The starting design is an antibody Fv, a pair of heavy and light variable domains, set against a DsrE/DsrF-like family protein from Nanoarchaeota.

Target sequence: MAKYVILFTKEDKNSLEKVIEFSKALKSSGAEDVKLCFTLEGIKMLDKRNEEYKLIISRHLQDLNKLNIKVNSCKDCSLKYNIDEENIIYKDEIFSFEVLNKLVDQGYHIITF

Starting design: VH: QVQLKESGPGLVAPSQSLSITCTVSGFSLSSYAINWVRQPPGKGLEWLGMIYSDGRTYYNSALKSRLSISKDNSKSQVFLKMNSLHTDDTARYYCARDGNNGLKYWGQGTTLTVSS VL: DIQMTQSPASLSASVGETVTITCRASGNPFMFVAWYQQKQGKSPQLLVYYAFRLADGVPSRFSGSGSGTQYSLKINSLQPEDFGSYYCQHSLTHPYTFGGGTKLEIK

A model of the two together, with the target as the first chain:
């Protein structure tokens, strides 16, 4: 079964809910694993100082947990944009490009938004 | 180390106004929101309101006509103001740093007594 | 506004027992639920956030659970230091209301 790592790389408010729904749809349709990773400028959408991002993401957290879709945040990216750990809306795991290389070695397909 | 400390007048007459100051250290008010919470003697916690890093404020629906929260980032201070005090406003008043990890950092609180 | 209805209001239990405190939300807080312990004369202390995650330093005998509008705090193997008051809170939308509290007394 296919495994996916979804990279959300740009701050794109209009796509946020759509990318989350895309992740859920892949997993519900039989994907073995789906990781949703906020990296590069996309990390800004995990900043709780924007309440709209918090509200959008919060509606999906229970479904993401139920589907075992791990939310990943890029620590180096969050530091670059002054997003302290306590301002991250939600994460399950830390993402890095080292982690990305390991996922590719394990047969994950990359989808970039 | 993250710290918050409330200071206020202690005793105020009914119908007067209140100002309580929360002084913070170990973090910047340009990055974090601050919540205000009170607790009447022997009673539960009541959320009063908050101020976000960008200055946006939200208030307890029942109290909003009497409450004002403001801040001075350069002084690391947040201010709670309340008008038209009642004896029911007698409580311990806390400030706490907002976070999606919950309210991990609280001040020790300051007691306000509203009495003639 | 989302209201948090906490039960029971008071609870007596013996050391070693397991207790559960419940909060019902009037609207779905989507796991943005926290639990606090308050010992007499002290500021509240965070126990649980995101409904199920333990704050740093909180003993593993504490656990949070729930979904939809029903949330619970469970204390396994109650210890003497666990007595005090417990509060739930949601933080999805303003106002960020607390439950009415539960006073836990050790027999």
């Amino acid at each position: 079964m296919a495994k996916y790592v979804i990279l959300f790389t740009k701050e794109d408010k209009n796509s946020l809910e759509k990318v989350i729904e895309f992740s859920k749809a892949l997993k519900s349709s039989g994907a073995e694993d789906v990781k949703l990773c906020f990296t590069l400028e996309g990390i800004k959408m995990l900043d709780k100082r924007n309440e709209e991002y918090k509200l959008i993401i919060s509606r999906h957290l229970q479904d993401l947990n139920k589907l075992n879709i791990k939310v990943n945040s890029c620590k180096d990216c969050s530091l670059k944009y002054n997003i302290d750990e306590e301002n991250i809306i939600y994460k399950d795991e830390i993402f890095s490009f080292e982690v990305l290389n390991k996922l590719v070695d394990q047969g994950y397909h990359i989808i970039t938004f | 180390q993250v710290q918050l400390k409330e200071s206020g007048p202690g005793l105020v007459a009914p119908s007067q106004s209140l100002s309580i100051t929360c002084t913070v250290s170990g973090f910047s008010l340009s990055s974090y929101a601050i919540n205000w919470v009170r607790q009447p003697p022997g009673k539960g916690l009541e959320w009063l309101g908050m101020i976000y890093s960008d200055g946006r404020t939200y208030y307890n629906s029942a109290l909003k006509s009497r409450l004002s929260i403001s801040k001075d980032n350069s002084k690391s201070q947040v201010f709670l103001k309340m008008n038209s005090l009642h004896t029911d406003d007698t409580a311990r008043y806390y400030c706490a740093r907002d976070g999606n990890n919950g309210l991990k950092y609280w001040g020790q609180g300051t007691t306000l007594t509203v009495s003639s | 506004d989302i209201q948090m209805t906490q039960s029971p209001a008071s609870l007596s239990a013996s050391v070693g027992e397991t207790v559960t405190i419940t909060c019902r939300a009037s609207g779905n807080p989507f796991m943005f639920v926290a639990w606090y312990q308050q010992k007499q004369g002290k500021s509240p202390q965070l126990l649980v956030y995101y409904a199920f995650r333990l704050a740093d330093g909180v003993p593993s005998r504490f656990s949070g659970s729930g979904s939809g509008t029903q949330y619970s705090l469970k204390i396994n193997s109650l210890q003497p230091e666990d007595f005090g008051s417990y509060y739930c809170q949601h933080s999805l939308t303003h106002p960020y209301t607390f439950g009415g509290g539960t006073k836990l007394e050790i027999k």

Antibody residues carry the prefix H: or L: and are numbered sequentially along each chain, while target residues have no prefix. Every structure and outcome here comes from computation, with nothing measured in the lab.

The Fv straddles a helix and the loops beside it. The light chain covers the helix, with L:Phe30, L:Met31, L:Phe32 and L:Leu92 spread along the stretch from Lys54 to Gln62. It also reaches a loop, where L:Tyr50 and L:Arg53 meet Tyr90. The heavy chain works mostly on the loops, forming salt bridges from H:Arg97 to Glu86 and from H:Asp98 to Lys48.

## Variant 1: L:F30I

In CDR-L1, L:Phe30 rests against Ser58 and Arg59 on the helix. This mutation trades its flat ring for a branched isoleucine.

The variant scores far below the starting design, which remains the working design. The complex cannot be placed reliably, so there are no new contacts to read. Isoleucine may simply be a poor match for this polar patch.

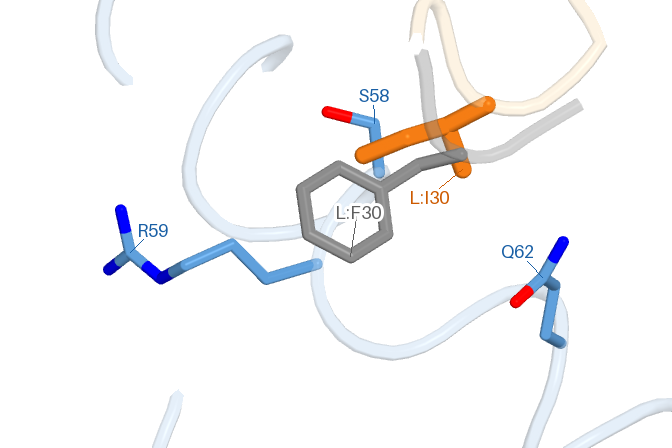
L:F30I beside Ser58, Arg59 and Gln62, with the old side chain in gray, the new one in orange and target residues in blue. Dashes in these pictures mark polar contacts in a single prediction; the text goes by what most predictions agree on, which may be fewer bonds.

## Variant 2: H:A33Y and L:M31I

H:Ala33 in CDR-H1 has no lasting contact with the target, and L:Met31 in CDR-L1 leans on Gln62. They become tyrosine and isoleucine.

Predicted binding is much stronger, and both mutations enter the working design. H:Tyr33 now lies against Lys48 and Arg49, while L:Ile31 touches Leu61 as well as Gln62. The ring probably covers the long stems of the basic side chains, and isoleucine finds a hydrophobic partner, but this variant cannot divide the credit.

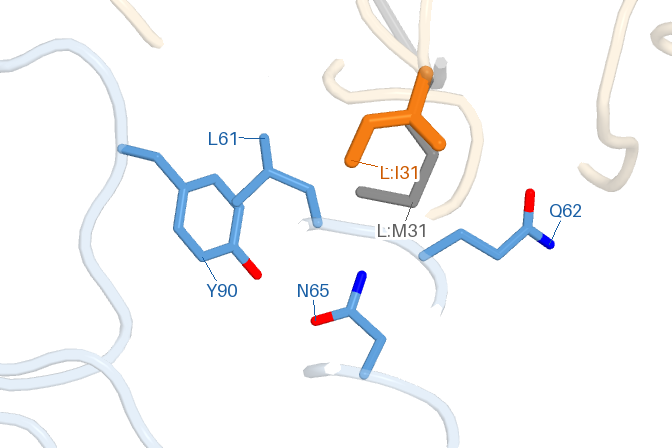
L:M31I with Leu61, Gln62, Asn65 and Tyr90 of the target.

## Variant 3: L:F30E

L:Phe30, still against Ser58 and Arg59, now becomes a negatively charged glutamate.

This variant scores above the working design and replaces it. L:Glu30 touches the same residues as the ring did. No salt bridge appears, but an acid near Arg59 may be generally favorable, and it should tolerate a water-exposed spot better than phenylalanine or isoleucine.

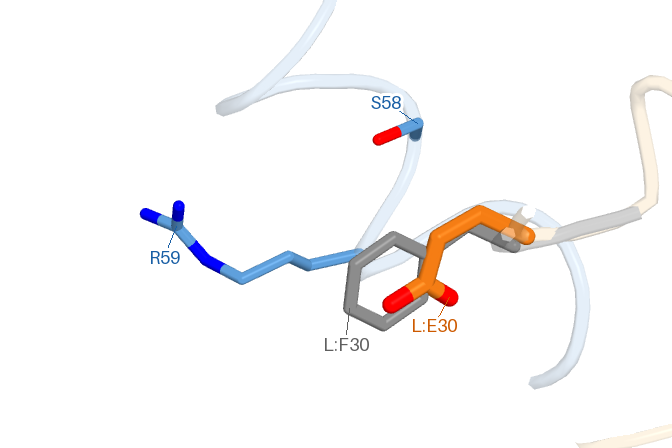
L:F30E next to Ser58 and Arg59.

## Variant 4: H:Y32W

H:Tyr32 in CDR-H1 sits against Asp84, on an acidic stretch of loop. Tryptophan puts a larger ring there.

The variant is predicted to bind far more weakly and is dropped. Yet H:Trp32 hydrogen-bonds to Asp84 and touches both it and Glu86. Elsewhere, H:Asn100 and L:Tyr96 gain hydrogen bonds, while H:Asn101 loses its bond to the Ile89 backbone. These contacts do not explain so large a fall, though crowding acids with a bulky, uncharged ring could be costly.

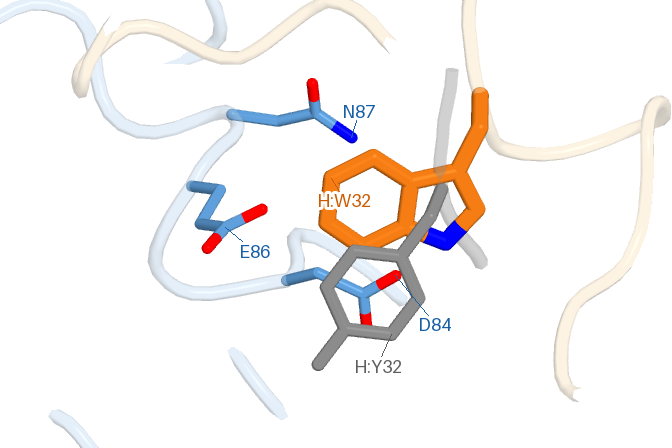
H:Y32W near Asp84, Glu86 and Asn87.

## Variant 5: L:E30L and L:F52L

Leucine replaces both L:Glu30, which contacts Ser58 and Arg59, and L:Phe52, a CDR-L2 residue with no stable hold on the target.

By the score, the pair is far inferior, and neither mutation is kept. The predicted arrangement is too uncertain to interpret. The result echoes isoleucine at L:30, suggesting that branched hydrophobic residues suit this spot poorly, although L:F52L may share the blame.

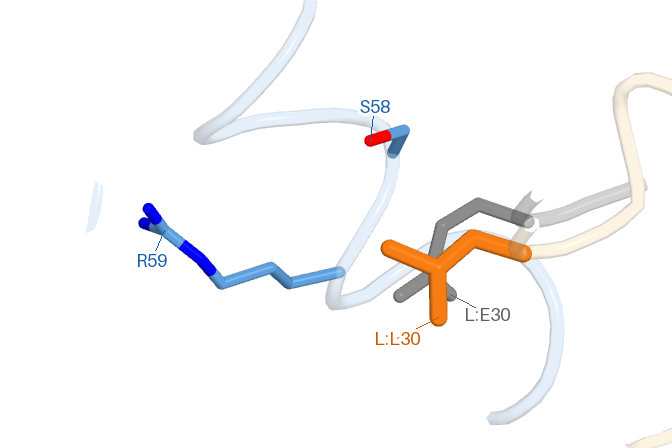
L:E30L alongside Ser58 and Arg59.

## Variant 6: H:Y33S

In the working design, H:Tyr33 spans Lys48, Arg49 and Asn87. Serine retains a hydroxyl but removes the ring.

Predicted binding is weaker, so tyrosine stays. H:Ser33 makes no persistent contact, and H:Tyr52 loses its hydrogen bond to Glu51. This lone mutation shows that the tyrosine contributes in its own right, probably because it can reach both target loops.

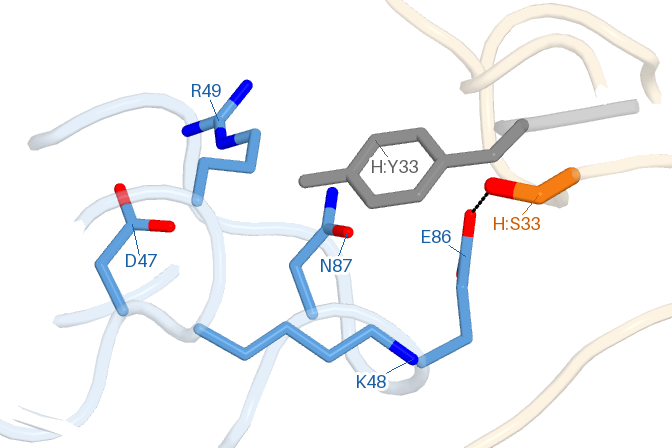
H:Y33S among Asp47, Lys48, Arg49, Glu86 and Asn87.

## Variant 7: H:Y52D

H:Tyr52 in CDR-H2 lies against Arg49 and hydrogen-bonds to Glu51. Aspartate is shorter and negatively charged.

The score is essentially unchanged, and the working design stands. H:Asp52 no longer engages the target, H:Tyr33 leaves Lys48, and H:Arg56 loses its bond to the Arg49 backbone. Either these contacts are worth little, or extra negative charge near Arg49 offsets their loss.

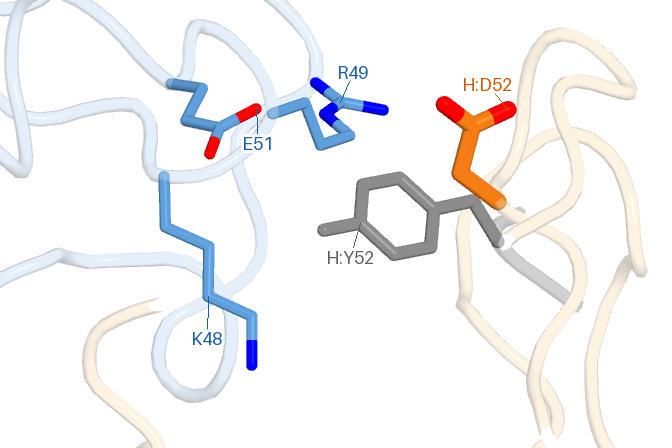
H:Y52D with Lys48, Arg49 and Glu51.

## Variant 8: L:F32L

The ring of L:Phe32 in CDR-L1 nestles against Lys54, Ser58 and Leu61, on successive turns of the helix. Leucine is also hydrophobic, but smaller.

The variant scores below the working design and is set aside. L:Leu32 only grazes those residues. New contacts from L:Phe52 to Asn65 and from L:Tyr96 to Lys54 do not make up the difference, so the site seems to need the breadth of a ring.

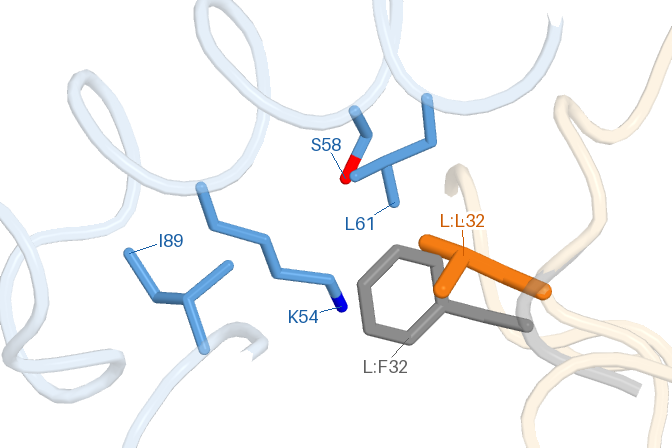
L:F32L facing Lys54, Ser58, Leu61 and Ile89.

## Variant 9: H:Y52R and H:N100D

H:Tyr52, the partner of Arg49 and Glu51, becomes arginine. H:Asn100 in CDR-H3, which rests on Glu86 and shares a backbone-to-backbone hydrogen bond with it, becomes aspartate.

Predicted binding weakens sharply, and both mutations are discarded. No dependable model of the complex emerges. Each could bring like charges together, H:Arg52 with Arg49 and H:Asp100 with Glu86, but their effects cannot be separated.

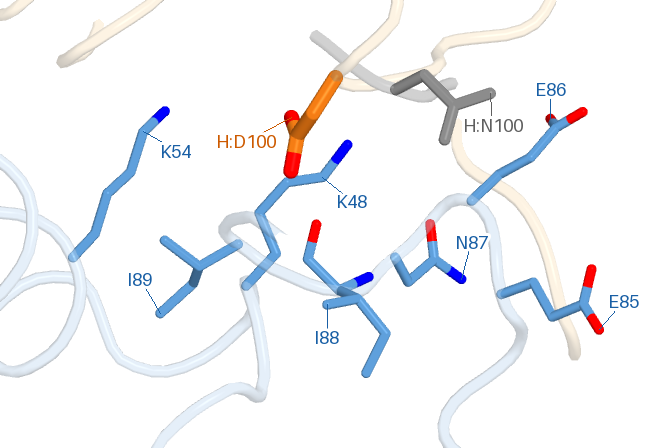
H:N100D, overlaid on the earlier design's pose, with Lys48, Lys54 and the loop from Glu85 to Ile89.

## Variant 10: H:Y58V and L:L92F

H:Tyr58 in CDR-H2, by now only brushing Glu51, changes to valine. L:Leu92 in CDR-L3, which touches Leu55 and bonds to Lys54 through its backbone, changes to phenylalanine.

The result falls far below the working design's score and is not carried forward. H:Val58 stays clear of the target, and L:Phe92 contacts Leu55 and Ser58 without the bond to Lys54. H:Tyr33 also loses Lys48, and H:Arg56 its bond to Arg49. The larger ring may shift the Fv on the helix, though the valine could matter too.

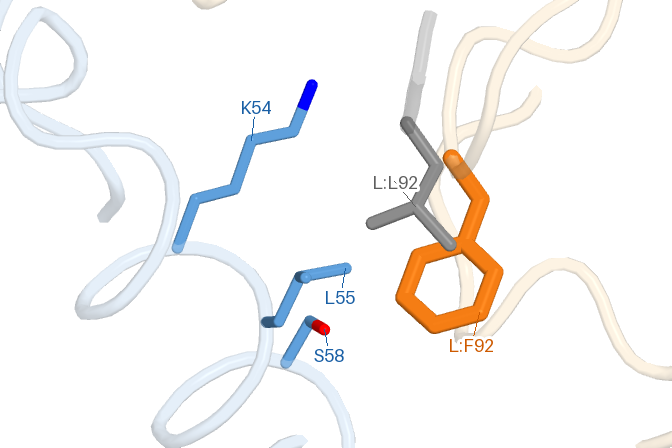
L:L92F beside Lys54, Leu55 and Ser58.

## Variant 11: H:G99N

H:Gly99 in CDR-H3 makes only glancing contact with Lys48 and Glu86. Asparagine adds a side chain where there was none.

This variant is inferior by the score, so glycine remains. H:Asn99 does settle against Glu86, but H:Tyr32 leaves Asp84 and H:Asn101 loses its bond to the Ile89 backbone. Glycine's small size or flexibility probably helps its neighbors reach their partners.

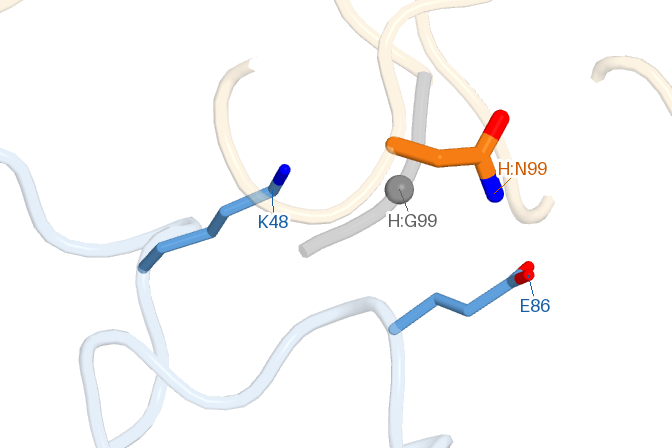
H:G99N with Lys48 and Glu86.

## Variant 12: H:R56D and H:N101Y

H:Arg56 in CDR-H2 lies along Arg49 and hydrogen-bonds to its backbone, while H:Asn101 in CDR-H3 bonds to the Ile89 backbone. They become aspartate and tyrosine.

The variant is predicted to bind much more weakly, and neither change survives. Its placement on the target is unreliable. Aspartate may be too short to stand in for arginine, or tyrosine too bulky for a spot so near the target's main chain.

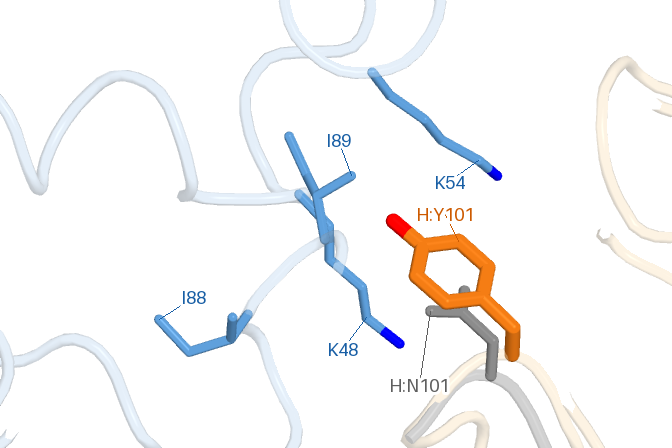
H:N101Y near Lys48, Lys54, Ile88 and Ile89.

## Variant 13: H:Y33A and L:F32G

H:Tyr33, against Lys48, Arg49 and Asn87, returns to alanine. L:Phe32, against Lys54, Ser58 and Leu61, becomes glycine.

The score drops steeply, and both rings are retained. Neither small residue holds the target. L:Tyr50, L:Phe52 and L:Leu92 pick up contacts, but H:Asn100 and H:Asn101 lose their bonds to the target backbone, and L:Glu30 leaves Ser58. Shrinking either ring alone was already unfavorable, so both losses likely count.

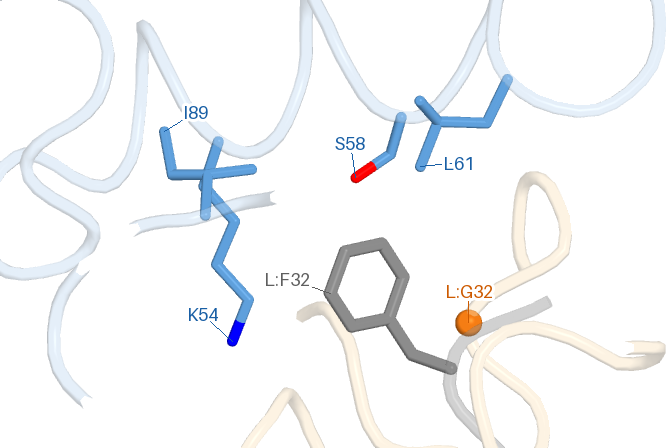
L:F32G opposite Lys54, Ser58, Leu61 and Ile89.

## Variant 14: L:Y50H

L:Tyr50 in CDR-L2 rests against Tyr90 and hydrogen-bonds to the Ile89 backbone. Histidine offers a shorter polar ring.

Predicted binding is weaker, leaving the working design as it is. L:His50 still meets Tyr90 but lacks the bond to Ile89, and H:Asn101 loses its own bond there. The long reach of the tyrosine hydroxyl appears to help secure this loop.

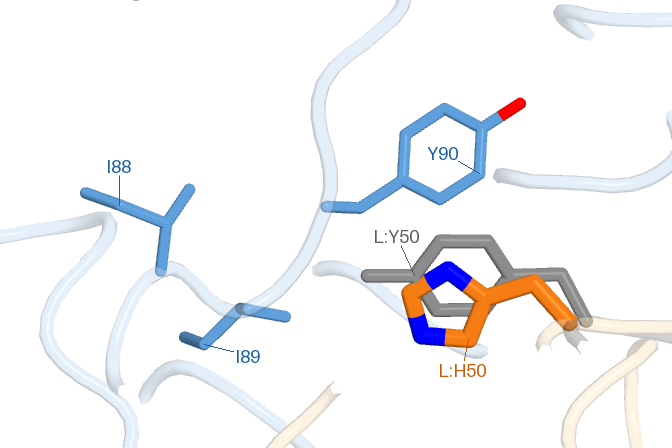
L:Y50H with Ile88, Ile89 and Tyr90.

## Variant 15: H:Y32K

H:Tyr32, lying against Asp84, is replaced by a flexible, positively charged lysine.

The variant is predicted to bind more tightly and becomes the working design. H:Lys32 keeps the contact with Asp84 and forms salt bridges to both Asp84 and Glu86. Around Arg49, H:Tyr33 gains a hydrogen bond and H:Asp54 a salt bridge, although the like charge of H:Arg56 comes close and H:Tyr52 loses its bond to Glu51. Set beside the tryptophan result, this suggests that the acidic loop rewards opposite charge over bulk.

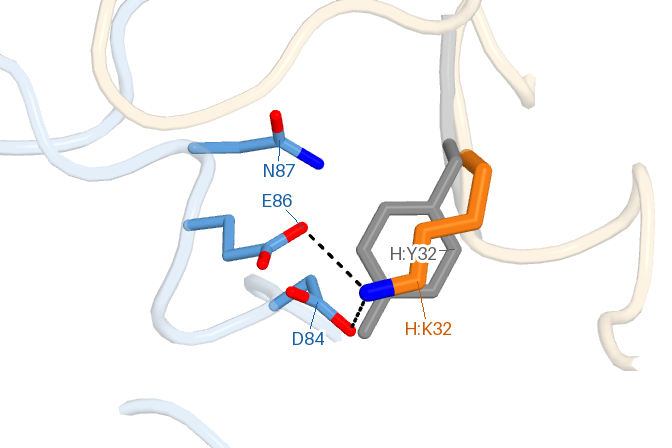
H:Y32K near Asp84, Glu86 and Asn87.

## Variant 16: H:Y33S and H:K104D

H:Tyr33, which covers Lys48, Arg49 and Asn87 and now hydrogen-bonds to Arg49, becomes serine. H:Lys104 in CDR-H3, salt-bridged to Glu86, becomes aspartate.

This combination is far inferior by the score and is rejected. H:Ser33 hydrogen-bonds to Glu86, but H:Asp104 has no stable partner, H:Lys32 no longer rests on Asp84, and H:Asn100 releases Glu86. Serine alone was unfavorable earlier, and reversing a charge beside the acidic loop probably adds to the cost.

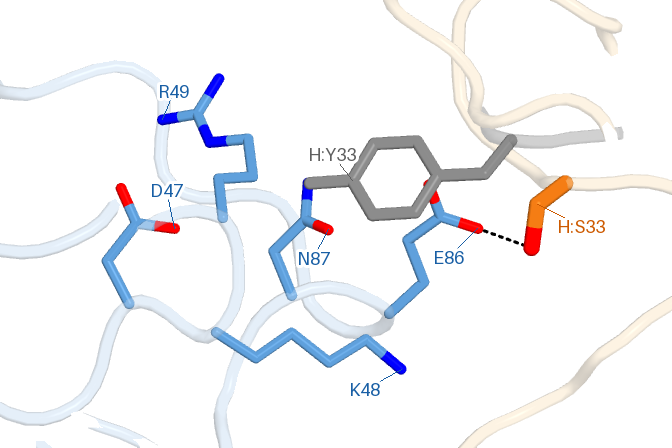
H:Y33S with Asp47, Lys48, Arg49, Glu86 and Asn87.

## Variant 17: H:D98L

H:Asp98 in CDR-H3 forms a salt bridge with Lys48. Leucine has a similar shape but no charge.

The variant scores about level with the working design, which keeps its aspartate. H:Leu98 just skims Lys48 and Glu86, while the backbones of H:Gly99 and H:Asn100 bond to Lys48 instead. H:Tyr52 regains Glu51, and H:Tyr33 and H:Asp54 let go of Arg49. The gains and losses seem to cancel.

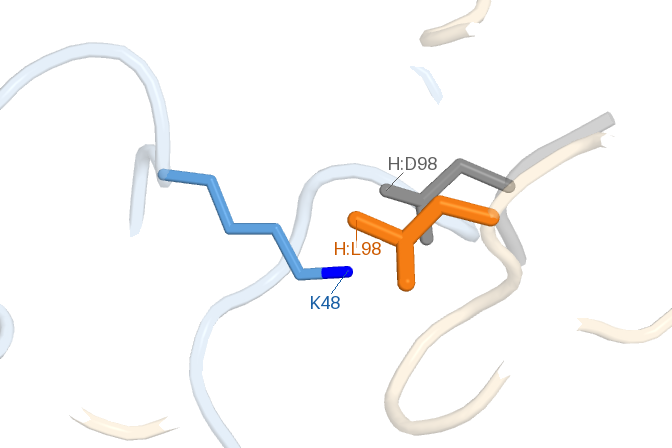
H:D98L beside Lys48.

## The final design

The best design is variant 15, carrying H:Y32K, H:A33Y, L:F30E and L:M31I. It scores far above the start, and its interface is predicted with confidence.

Final design: VH: QVQLKESGPGLVAPSQSLSITCTVSGFSLSSKYINWVRQPPGKGLEWLGMIYSDGRTYYNSALKSRLSISKDNSKSQVFLKMNSLHTDDTARYYCARDGNNGLKYWGQGTTLTVSS VL: DIQMTQSPASLSASVGETVTITCRASGNPEIFVAWYQQKQGKSPQLLVYYAFRLADGVPSRFSGSGSGTQYSLKINSLQPEDFGSYYCQHSLTHPYTFGGGTKLEIK

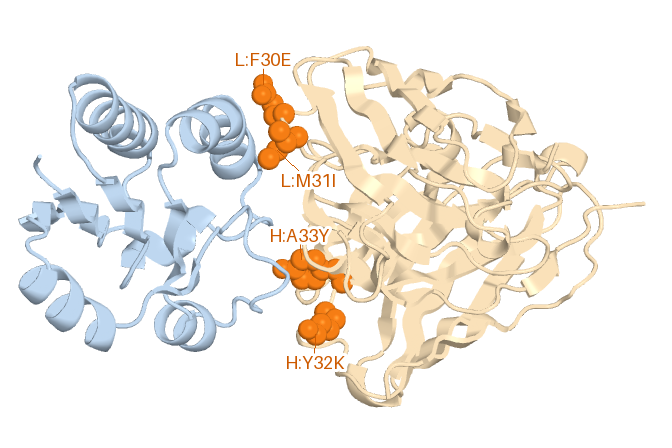
The whole final complex, with the target in pale blue, the binder in pale orange and side chains that differ from the start as orange spheres.

## What this target wants

On the loops, the predictions favor positive charge facing Asp84 and Glu86, supplied by H:Lys32 alongside H:Arg97 and H:Lys104. They favor tyrosine at H:33, to span Lys48, Arg49 and Asn87, and at L:50, to meet Tyr90 and the backbone before it. Glycine is preferred to asparagine at H:99, perhaps because it lets H:Asn101 reach Ile89.

On the helix, they favor phenylalanine at L:32 and glutamate at L:30, beside Arg59. Isoleucine at L:31 fits against Leu61, though its benefit is never isolated. H:52 and H:98 look more forgiving, each accepting a very different residue with little change in score.

The predictions argue against shrinking the rings at H:33, L:32 and L:50, against tryptophan at H:32, and against branched hydrophobic residues at L:30. New acids near Glu86 also look risky, although that evidence comes only from paired mutations.